The target was a eukaryotic BolA-like protein, or possibly one domain of it. Its site consisted mainly of two helical stretches, along with a strand and neighbouring loops, and the binder was an antibody Fv.

Target sequence: MQAAIEQKLQALSPIHLEVKDFSDGCGKKFDVFIVSDVFDGKPLLERHRMVNSALSEEISEIHALTMKTWTRPQWNSFMKN

Starting design: VH: QVQLQESGPGLVKPSETLSLTCTVSGFSSTSISIHWVRQAPGKGLEWLGVIDLEGDTLYNTPFTSRLTISVDTSKNQFSLKLSSVTAADTAVYYCARERDTSLDHWGQGTLVTVSS VL: EIVLTQSPDFQSVTPKEKVTITCRASQSVYIMLHWYQQKPDQSPKLLIKHASTLQSGIPSRFSGSGSGTDFTLTINSLEAEDAATYYCQQGTQLPLTFGQGTKLEIK

Structure prediction before any mutation:
């Protein structure tokens, strides 16, 4: 499932993409870190909706999904640290 | 310049519904979200929920059964309703605009007192 | 839920001194940590966004630092008008959460 998530999130044109699998006996669990210019000027709620929509087929099989959705300036600021 | 102003009744009886309006002006973006935050007297800030222009919402977990946030884009108004109120819901209620995960513009706040 | 813990809860400070307030997150918030000032009977005002970026119109005596879980707000020469309560807020995920606040008083 991790590879399918990575493939589907390419629709958001990521500058950086990191998918971590934390799945256990209780179900599939993933943490997504995605950086994309498509998030520029968008509120956090809209960014999360964009990710969920890209994963519309996978989301029903995922027990827990957490995410960080950053713009290029946020990413650049973090990398400078 | 974005400006926000909360309005509503200052007094609400227990078990009734608290109803507030946030009027927003000065924004030129087609992508805006409004957060609701409250502050009980002498206490800290408590995040209640968020709404965007498409009407999508997310509520803080303790409030999911009692809270409704809505938008009327024709009037640039965002509304909050909190049902079944108790004295614990007495607070100053703020609306605020999000920019890149921070809340950069806040209304002046409106005090709502829950009392019989 | 991400819990933010501020230190100290309260501080009484002499004008012109350097003041440091800390915020610790229960898990990494990277640089998505923001600072607000709230004076009595006023709404919160954004001071610092993304850990260290000064909001437009905020005096340069305010600065922020940190990333991950440990963050600091610094006031480099306290002025009387800086008497207020200060809050940190994380913006990595919804629900947004705030620290419990740090109240500064002027001696």
């Amino acid at each position: 499932m991790q590879a399918a998530i990575e493939q589907k999130l390419q629709a958001l044109s990521p500058i950086h993409l990191e998918v971590k699998d934390f799945s256990d006996g209780c179900g599939k669990k993933f943490d997504v870190f995605i950086v994309s210019d498509v998030f520029d000027g968008k509120p956090l709620l809209e960014r999360h909706r964009m990710v969920n929509s890209a994963l519309s087929e996978e989301i029903s099989e995922i027990h827990a999904l957490t995410m960080k959705t950053w713009t290029r300036p946020q990413w650049n600021s973090f990398m400078k640290n | 310049q974005v400006q926000l102003q909360e309005s509503g009744p200052g007094l609400v009886k227990p078990s009734e519904t608290l109803s507030l309006t946030c009027t927003v002006s000065g924004f030129s973006s087609t992508s805006i979200s409004i957060h609701w935050v409250r502050q009980a007297p002498g206490k800290g800030l408590e995040w209640l929920g968020v709404i965007d222009l498409e009407g999508d919402t997310l509520y803080n977990t303790p409030f999911t059964s009692r809270l409704t946030i809505s938008v009327d884009t024709s009037k640039n108004q965002f509304s909050l309703k909190l049902s079944s109120v108790t004295a614990a819901d007495t607070a100053v209620y703020y609306c605020a605009r999000e920019r890149d995960t921070s809340l950069d513009h806040w209304g002046q706040g409106t005090l709502v007192t829950v009392s019989s | 839920e991400i819990v933010l813990t501020q230190s100290p809860d309260f501080q009484s400070v002499t004008p012109k001194e350097k003041v440091t307030i800390t915020c610790r997150a229960s898990q990494s918030v990277y640089i998505m940590l923001h600072w607000y000032q709230q004076k009595p009977d006023q709404s919160p005002k954004l001071l610092i966004k993304h850990a260290s970026t000064l909001q437009s119109g905020i005096p340069s005596r305010f600065s922020g630092s940190g990333s991950g879980t440990d963050f600091t707000l610094t006031i480099n020469s306290l002025e009387a008008e800086d008497a207020a309560t200060y809050y940190c807020q994380q913006g990595t995920q919804l629900p947004l959460t705030f620290g419990q606040g740090t109240k500064l008083e002027i001696k």

All structures and effects on binding described here were computed rather than measured, and may be mistaken. Numbering runs sequentially along each chain, not by an antibody scheme. Binder residues carry the label VH or VL, and unlabelled residues belong to the target.

At the start, VH mostly faced the stretch from Pro43 to Arg49, which mixes hydrophobic and charged side chains. VL mostly faced Lys68, Trp70 and the helix carrying Gln74, Ser77 and Phe78. Each step made substitutions in the best design so far, called the template, and was judged against it.

## Step 1: VH S31Y

The predicted interaction between the target and the VH S31Y variant suffered badly. VH Ser31, in CDR-H1, had formed a hydrogen bond to Glu46, whereas the variant could not be placed reliably on the target. Tyrosine also has a hydroxyl, but holds it much farther out on a bulky ring, which may not have suited this contact. The template was kept.

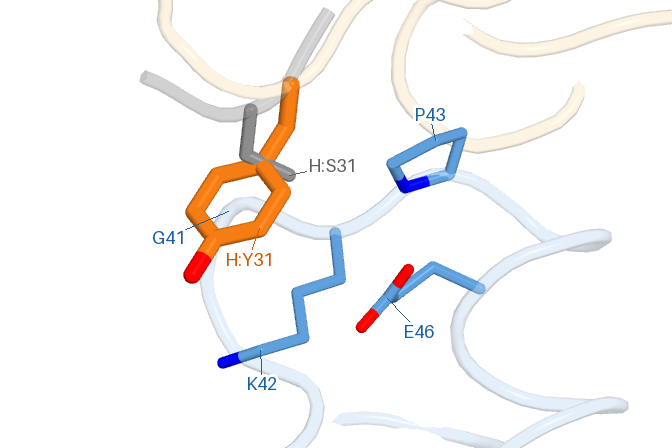
VH S31Y, with the old side chain in gray, the new one in orange, and target residues Gly41, Lys42, Pro43 and Glu46 in blue. Dashes in these pictures mark polar contacts in a single prediction; the discussion ignores those that don't recur across predictions.

## Step 2: VH T30S/E54D/R99S

When VH T30S/E54D/R99S was made, predicted binding went down sharply. Of the original residues, only VH Glu54 in CDR-H2 had a steady contact, a salt bridge with Arg49. The variant gave no dependable model of the complex and was dropped. Aspartate keeps the charge with a shorter reach, which might have strained that bridge, but the other substitutions could also have been responsible.

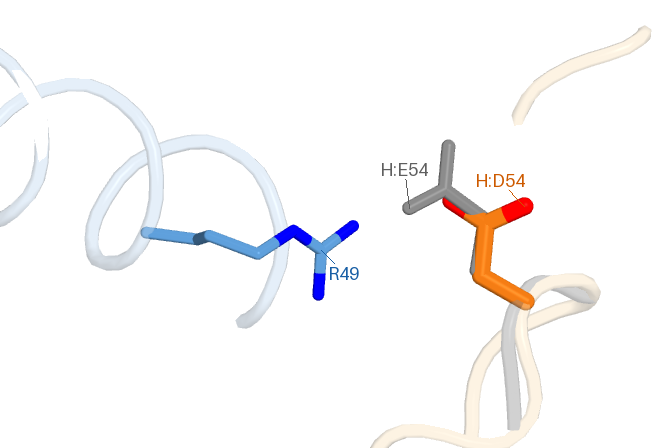
VH E54D beside target Arg49, with the variant laid onto the template's pose.

## Step 3: VH S33R

Binding was modelled for VH S33R, which hurt it severely. VH Ser33 in CDR-H1 had rested against Pro43, and with arginine there the binding arrangement became uncertain. A long, charged side chain probably could not fit where a small one had met the proline ring. Serine stayed in the template.

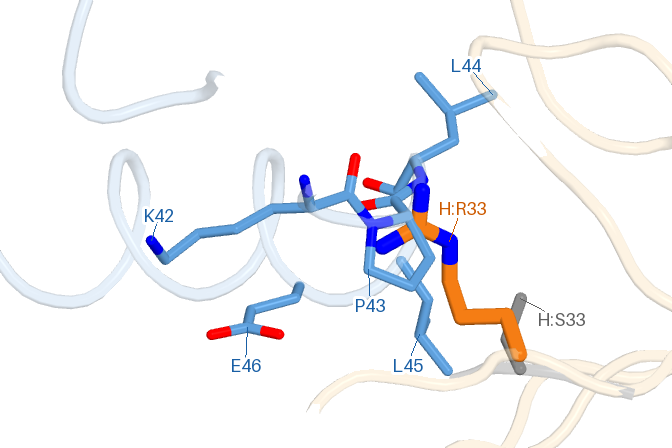
VH S33R near target Lys42 through Glu46, with the variant laid onto the template's pose.

## Step 4: VH V50M

The computed verdict on VH V50M was that binding worsened greatly. VH Val50 in CDR-H2 had only grazed Leu45, and the variant had no trustworthy placement, so the contacts explained little. Replacing a compact, branched side chain with a longer, flexible one may have disturbed the antibody's own packing. The substitution was discarded.

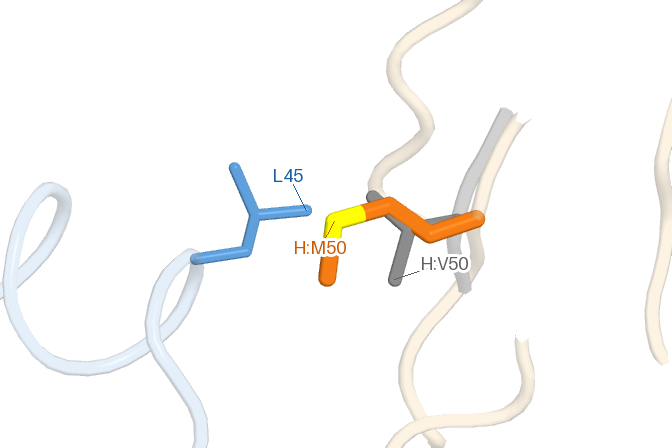
VH V50M beside target Leu45.

## Step 5: VL G91T

Against the target, VL G91T made for a worse predicted binder, and the template was unchanged. VL Gly91 in CDR-L3 had made marginal contact with Leu44, and the variant's position on the target was unresolved. Threonine adds bulk and restricts the backbone, which the surrounding residues in this template may have accommodated poorly.

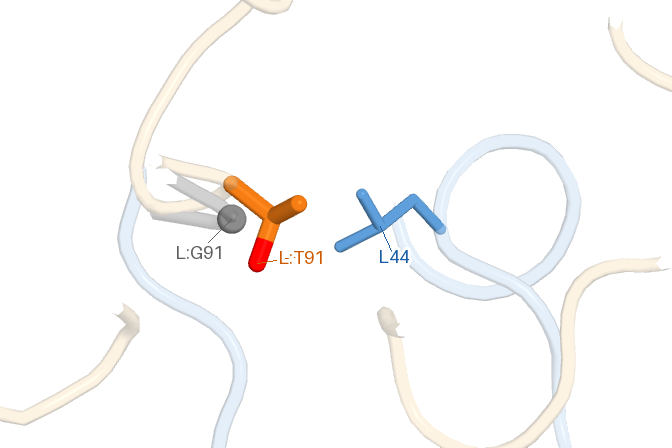
VL G91T beside target Leu44.

## Step 6: VH V50M/I51W and VL Y30Q

The modelled interaction suffered heavily with VH V50M/I51W and VL Y30Q. Both VH residues had only brushed Leu45, but VL Tyr30 in CDR-L1 had lain against Lys68, Trp70 and Phe78. No reliable complex emerged, and the set was rejected. Losing a ring next to two target aromatics could have been costly, although VH V50M had already done great harm alone.

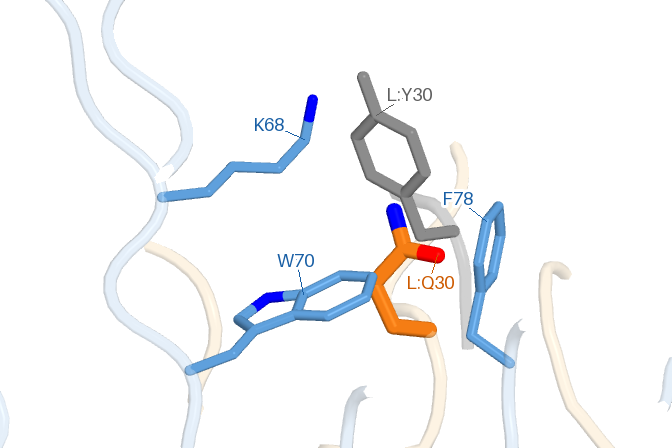
VL Y30Q with target Lys68, Trp70 and Phe78.

## Step 7: VH S31Y/T101S and VL M32L

With VH S31Y/T101S and VL M32L in the binder, expected binding went down. In the template, VH Ser31 had hydrogen-bonded to Glu46, VH Thr101 had lightly touched Leu44 and Gln74, and VL Met32 had packed against Trp70 and Gln74. The variant's contacts could not be established, and it was set aside. The loss was milder than with VH S31Y alone, but neither added substitution could be singled out as the reason.

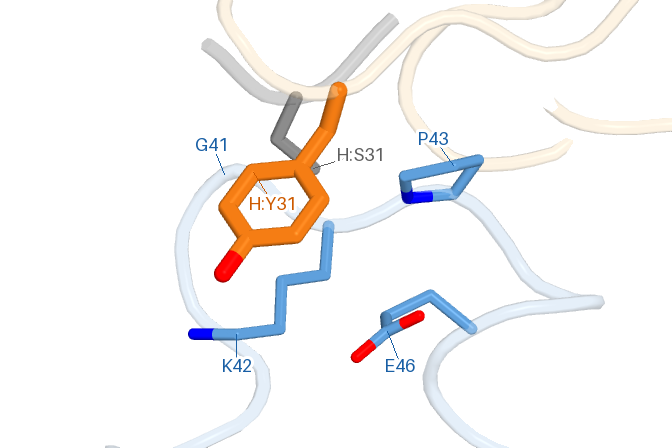
VH S31Y with target Gly41, Lys42, Pro43 and Glu46.

## Step 8: VH S33A

Binding was computed for VH S33A, which helped it, and the variant became the template. VH Ala33 sat against Pro43 just as serine had. Alanine stays small while shedding the hydroxyl, so it probably made a better partner for proline's nonpolar ring. Together with the arginine result, this suggested a tight, hydrophobic spot.

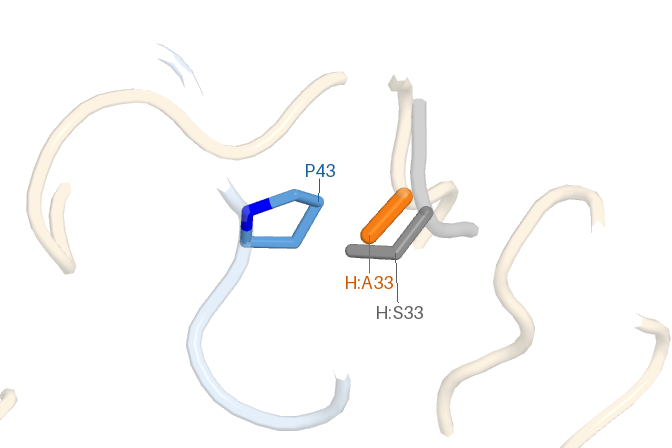
VH S33A beside target Pro43.

## Step 9: VH R99E and VL H50W/T92E

For VH R99E with VL H50W/T92E, the verdict was improved predicted binding, and all three were carried forward. In CDR-L2, VL His50 had hydrogen-bonded to Gln74, while the broader tryptophan lay across Pro73, Gln74 and Ser77. VL Thr92 had lacked a steady partner, but glutamate reached the oppositely charged Lys68 and packed against it.

VH Arg99 had skimmed Gly41, and its replacement made no consistent contact. Next door, VH Asp100 lost its salt bridge with Arg47. The added VL packing plausibly outweighed that loss, though no substitution was tested alone.

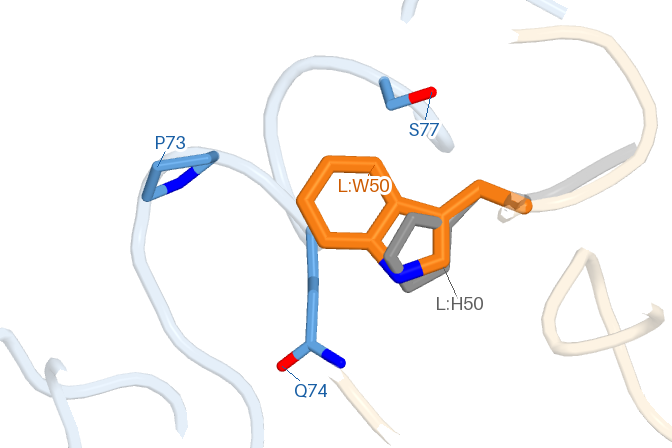
VL H50W with target Pro73, Gln74 and Ser77.

## Step 10: VH D56Q

VH D56Q made for a weaker binder in the prediction and was not kept. The salt bridge from VH Asp56 in CDR-H2 to Arg49 became a hydrogen bond from glutamine. A neutral amide can accept a hydrogen bond from arginine but cannot balance its charge, so the negative charge probably mattered here.

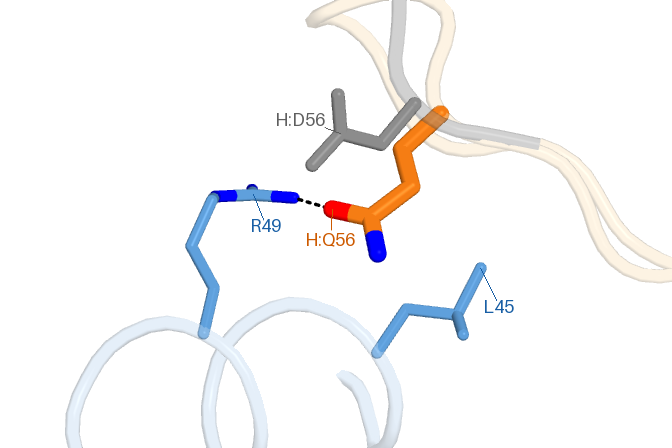
VH D56Q with target Leu45 and Arg49.

## Step 11: VL G91T

The predicted interaction between the target and the VL G91T variant benefited this time, and the substitution entered the template. Like glycine, VL Thr91 scarcely met Leu44. Elsewhere, VH Thr101 in CDR-H3 gained a hydrogen bond to Gln74, and VL Leu94 lost its packing against Leu44, which suggested an indirect effect through loop shape.

The same substitution had hurt in step 5. The template had since changed, including at the adjacent VL position 92, so its value apparently depended on the surrounding sequence.

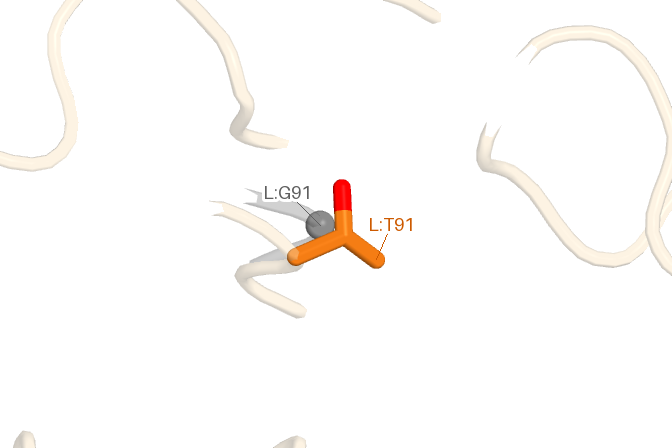
VL G91T, with no target residue near enough to be drawn.

## Step 12: VH L53D and VL W50H/E92V

When VH L53D and VL W50H/E92V were introduced, modelled binding fell, so the template stood. VL Trp50 had covered Pro73 and Gln74, but histidine reached only Gln74. VL Val92 still leaned on Lys68, without the complementary charge. Neither residue at VH position 53 held a steady contact.

In CDR-H2, VH Glu54 stopped packing against Arg49 and came close to the like-charged Glu46. VH Val50 lost the packing it had by then made with Leu45, while VH Asp56 gained packing against Arg49. Reduced coverage and poorer charge pairing may both have contributed.

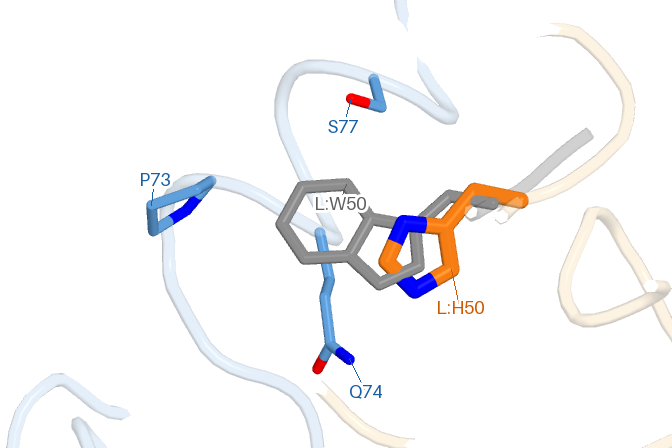
VL W50H with target Pro73, Gln74 and Ser77.

## Step 13: VL I31W

Binding was predicted for VL I31W, which hurt it greatly. VL Ile31 in CDR-L1 had nestled against Ser77 and Phe78, and the variant could not be positioned with any certainty. Tryptophan's rigid double ring was probably the wrong size or shape for this part of the helix. Isoleucine was retained.

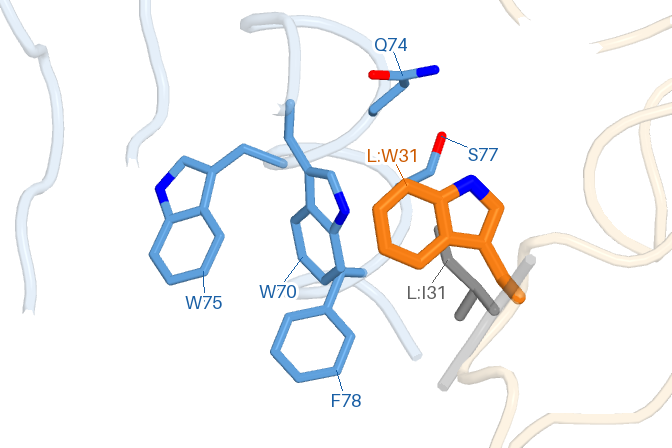
VL I31W with target Trp70, Gln74, Trp75, Ser77 and Phe78.

## Step 14: VL P95Y

The verdict on VL P95Y was that computed binding improved, giving a new template. Neither proline nor tyrosine at this CDR-L3 position steadily touched the target. However, the neighbouring VL Leu94 gained packing against Leu44, Leu45 and His48, while VH Val50 lost its packing against Leu45. Replacing the constrained proline may have let the loop present its leucine more fully to this largely hydrophobic patch.

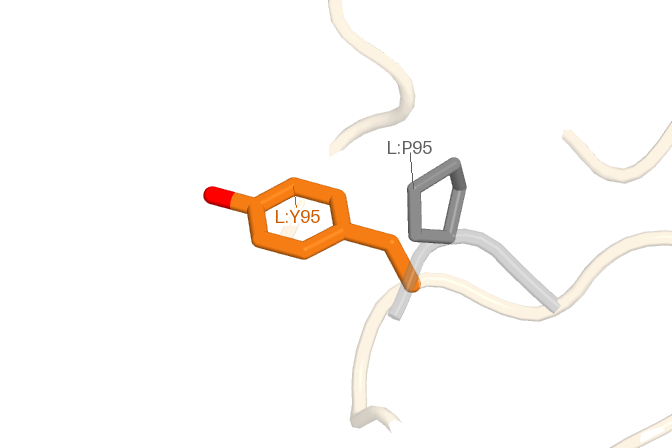
VL P95Y, with no target residue near enough to be drawn.

## Step 15: VL I31V

Against the target, VL I31V made for a far worse predicted binder and was rejected. Valine, one carbon smaller, still lay against Ser77 and Phe78. VH Asp100 even regained its salt bridge with Arg47, and backbone hydrogen bonds appeared between VH Asp100 and Gln74 and between VL Trp50 and Ser77. These contacts did not explain the loss. Since both a larger and a smaller side chain fared badly, isoleucine's particular shape may have mattered.

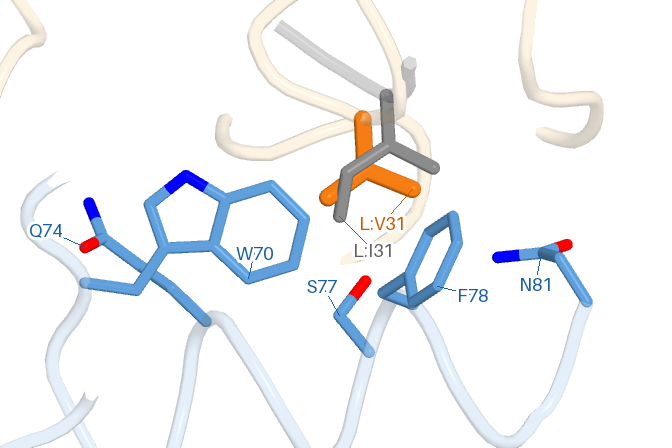
VL I31V with target Trp70, Gln74, Ser77, Phe78 and Asn81.

## The resulting design and what the target favored

The best design came from step 14 and carried VH S33A/R99E and VL H50W/G91T/T92E/P95Y. It was predicted to bind far better than the starting design, with a confidently modelled interface.

Final design: VH: QVQLQESGPGLVKPSETLSLTCTVSGFSSTSIAIHWVRQAPGKGLEWLGVIDLEGDTLYNTPFTSRLTISVDTSKNQFSLKLSSVTAADTAVYYCAREEDTSLDHWGQGTLVTVSS VL: EIVLTQSPDFQSVTPKEKVTITCRASQSVYIMLHWYQQKPDQSPKLLIKWASTLQSGIPSRFSGSGSGTDFTLTINSLEAEDAATYYCQQTEQLYLTFGQGTKLEIK

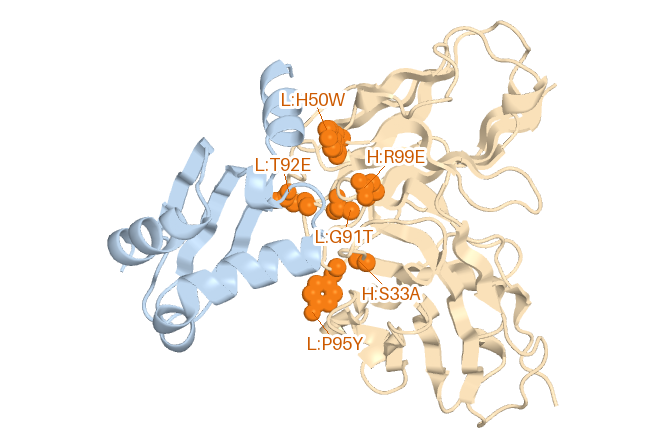
The whole final complex, with the target in pale blue, the binder in pale orange, and side chains that differ from the start as orange spheres.

From Pro43 to Arg49, the predictions favored small side chains in CDR-H1 and acidic ones in CDR-H2. VH Ser31 hydrogen-bonded to Glu46, and VH Ala33 met Pro43. VH Asp52 and VH Asp56 formed salt bridges with Arg49, with VH Glu54 packed alongside. VH Glu98 touched Pro43 and hydrogen-bonded to the backbone of Leu44, while the hydrophobic VL Leu94 covered Leu44, Leu45 and His48.

From Lys68 to Phe78, they favored an aromatic and hydrophobic surface made of VL Tyr30, VL Ile31, VL Met32 and VL Trp50, with VL Glu92 against Lys68 and VH Thr101 hydrogen-bonded to Gln74. The evidence for VL Trp50 and VL Glu92 came only from combined substitutions. VL Thr91 and VL Tyr95 appeared to help indirectly, the former only in the later template.

The predictions argued against bulky residues at VH positions 31 and 33, methionine at VH position 50, removing the charge at VH position 56, and either enlarging or trimming VL Ile31.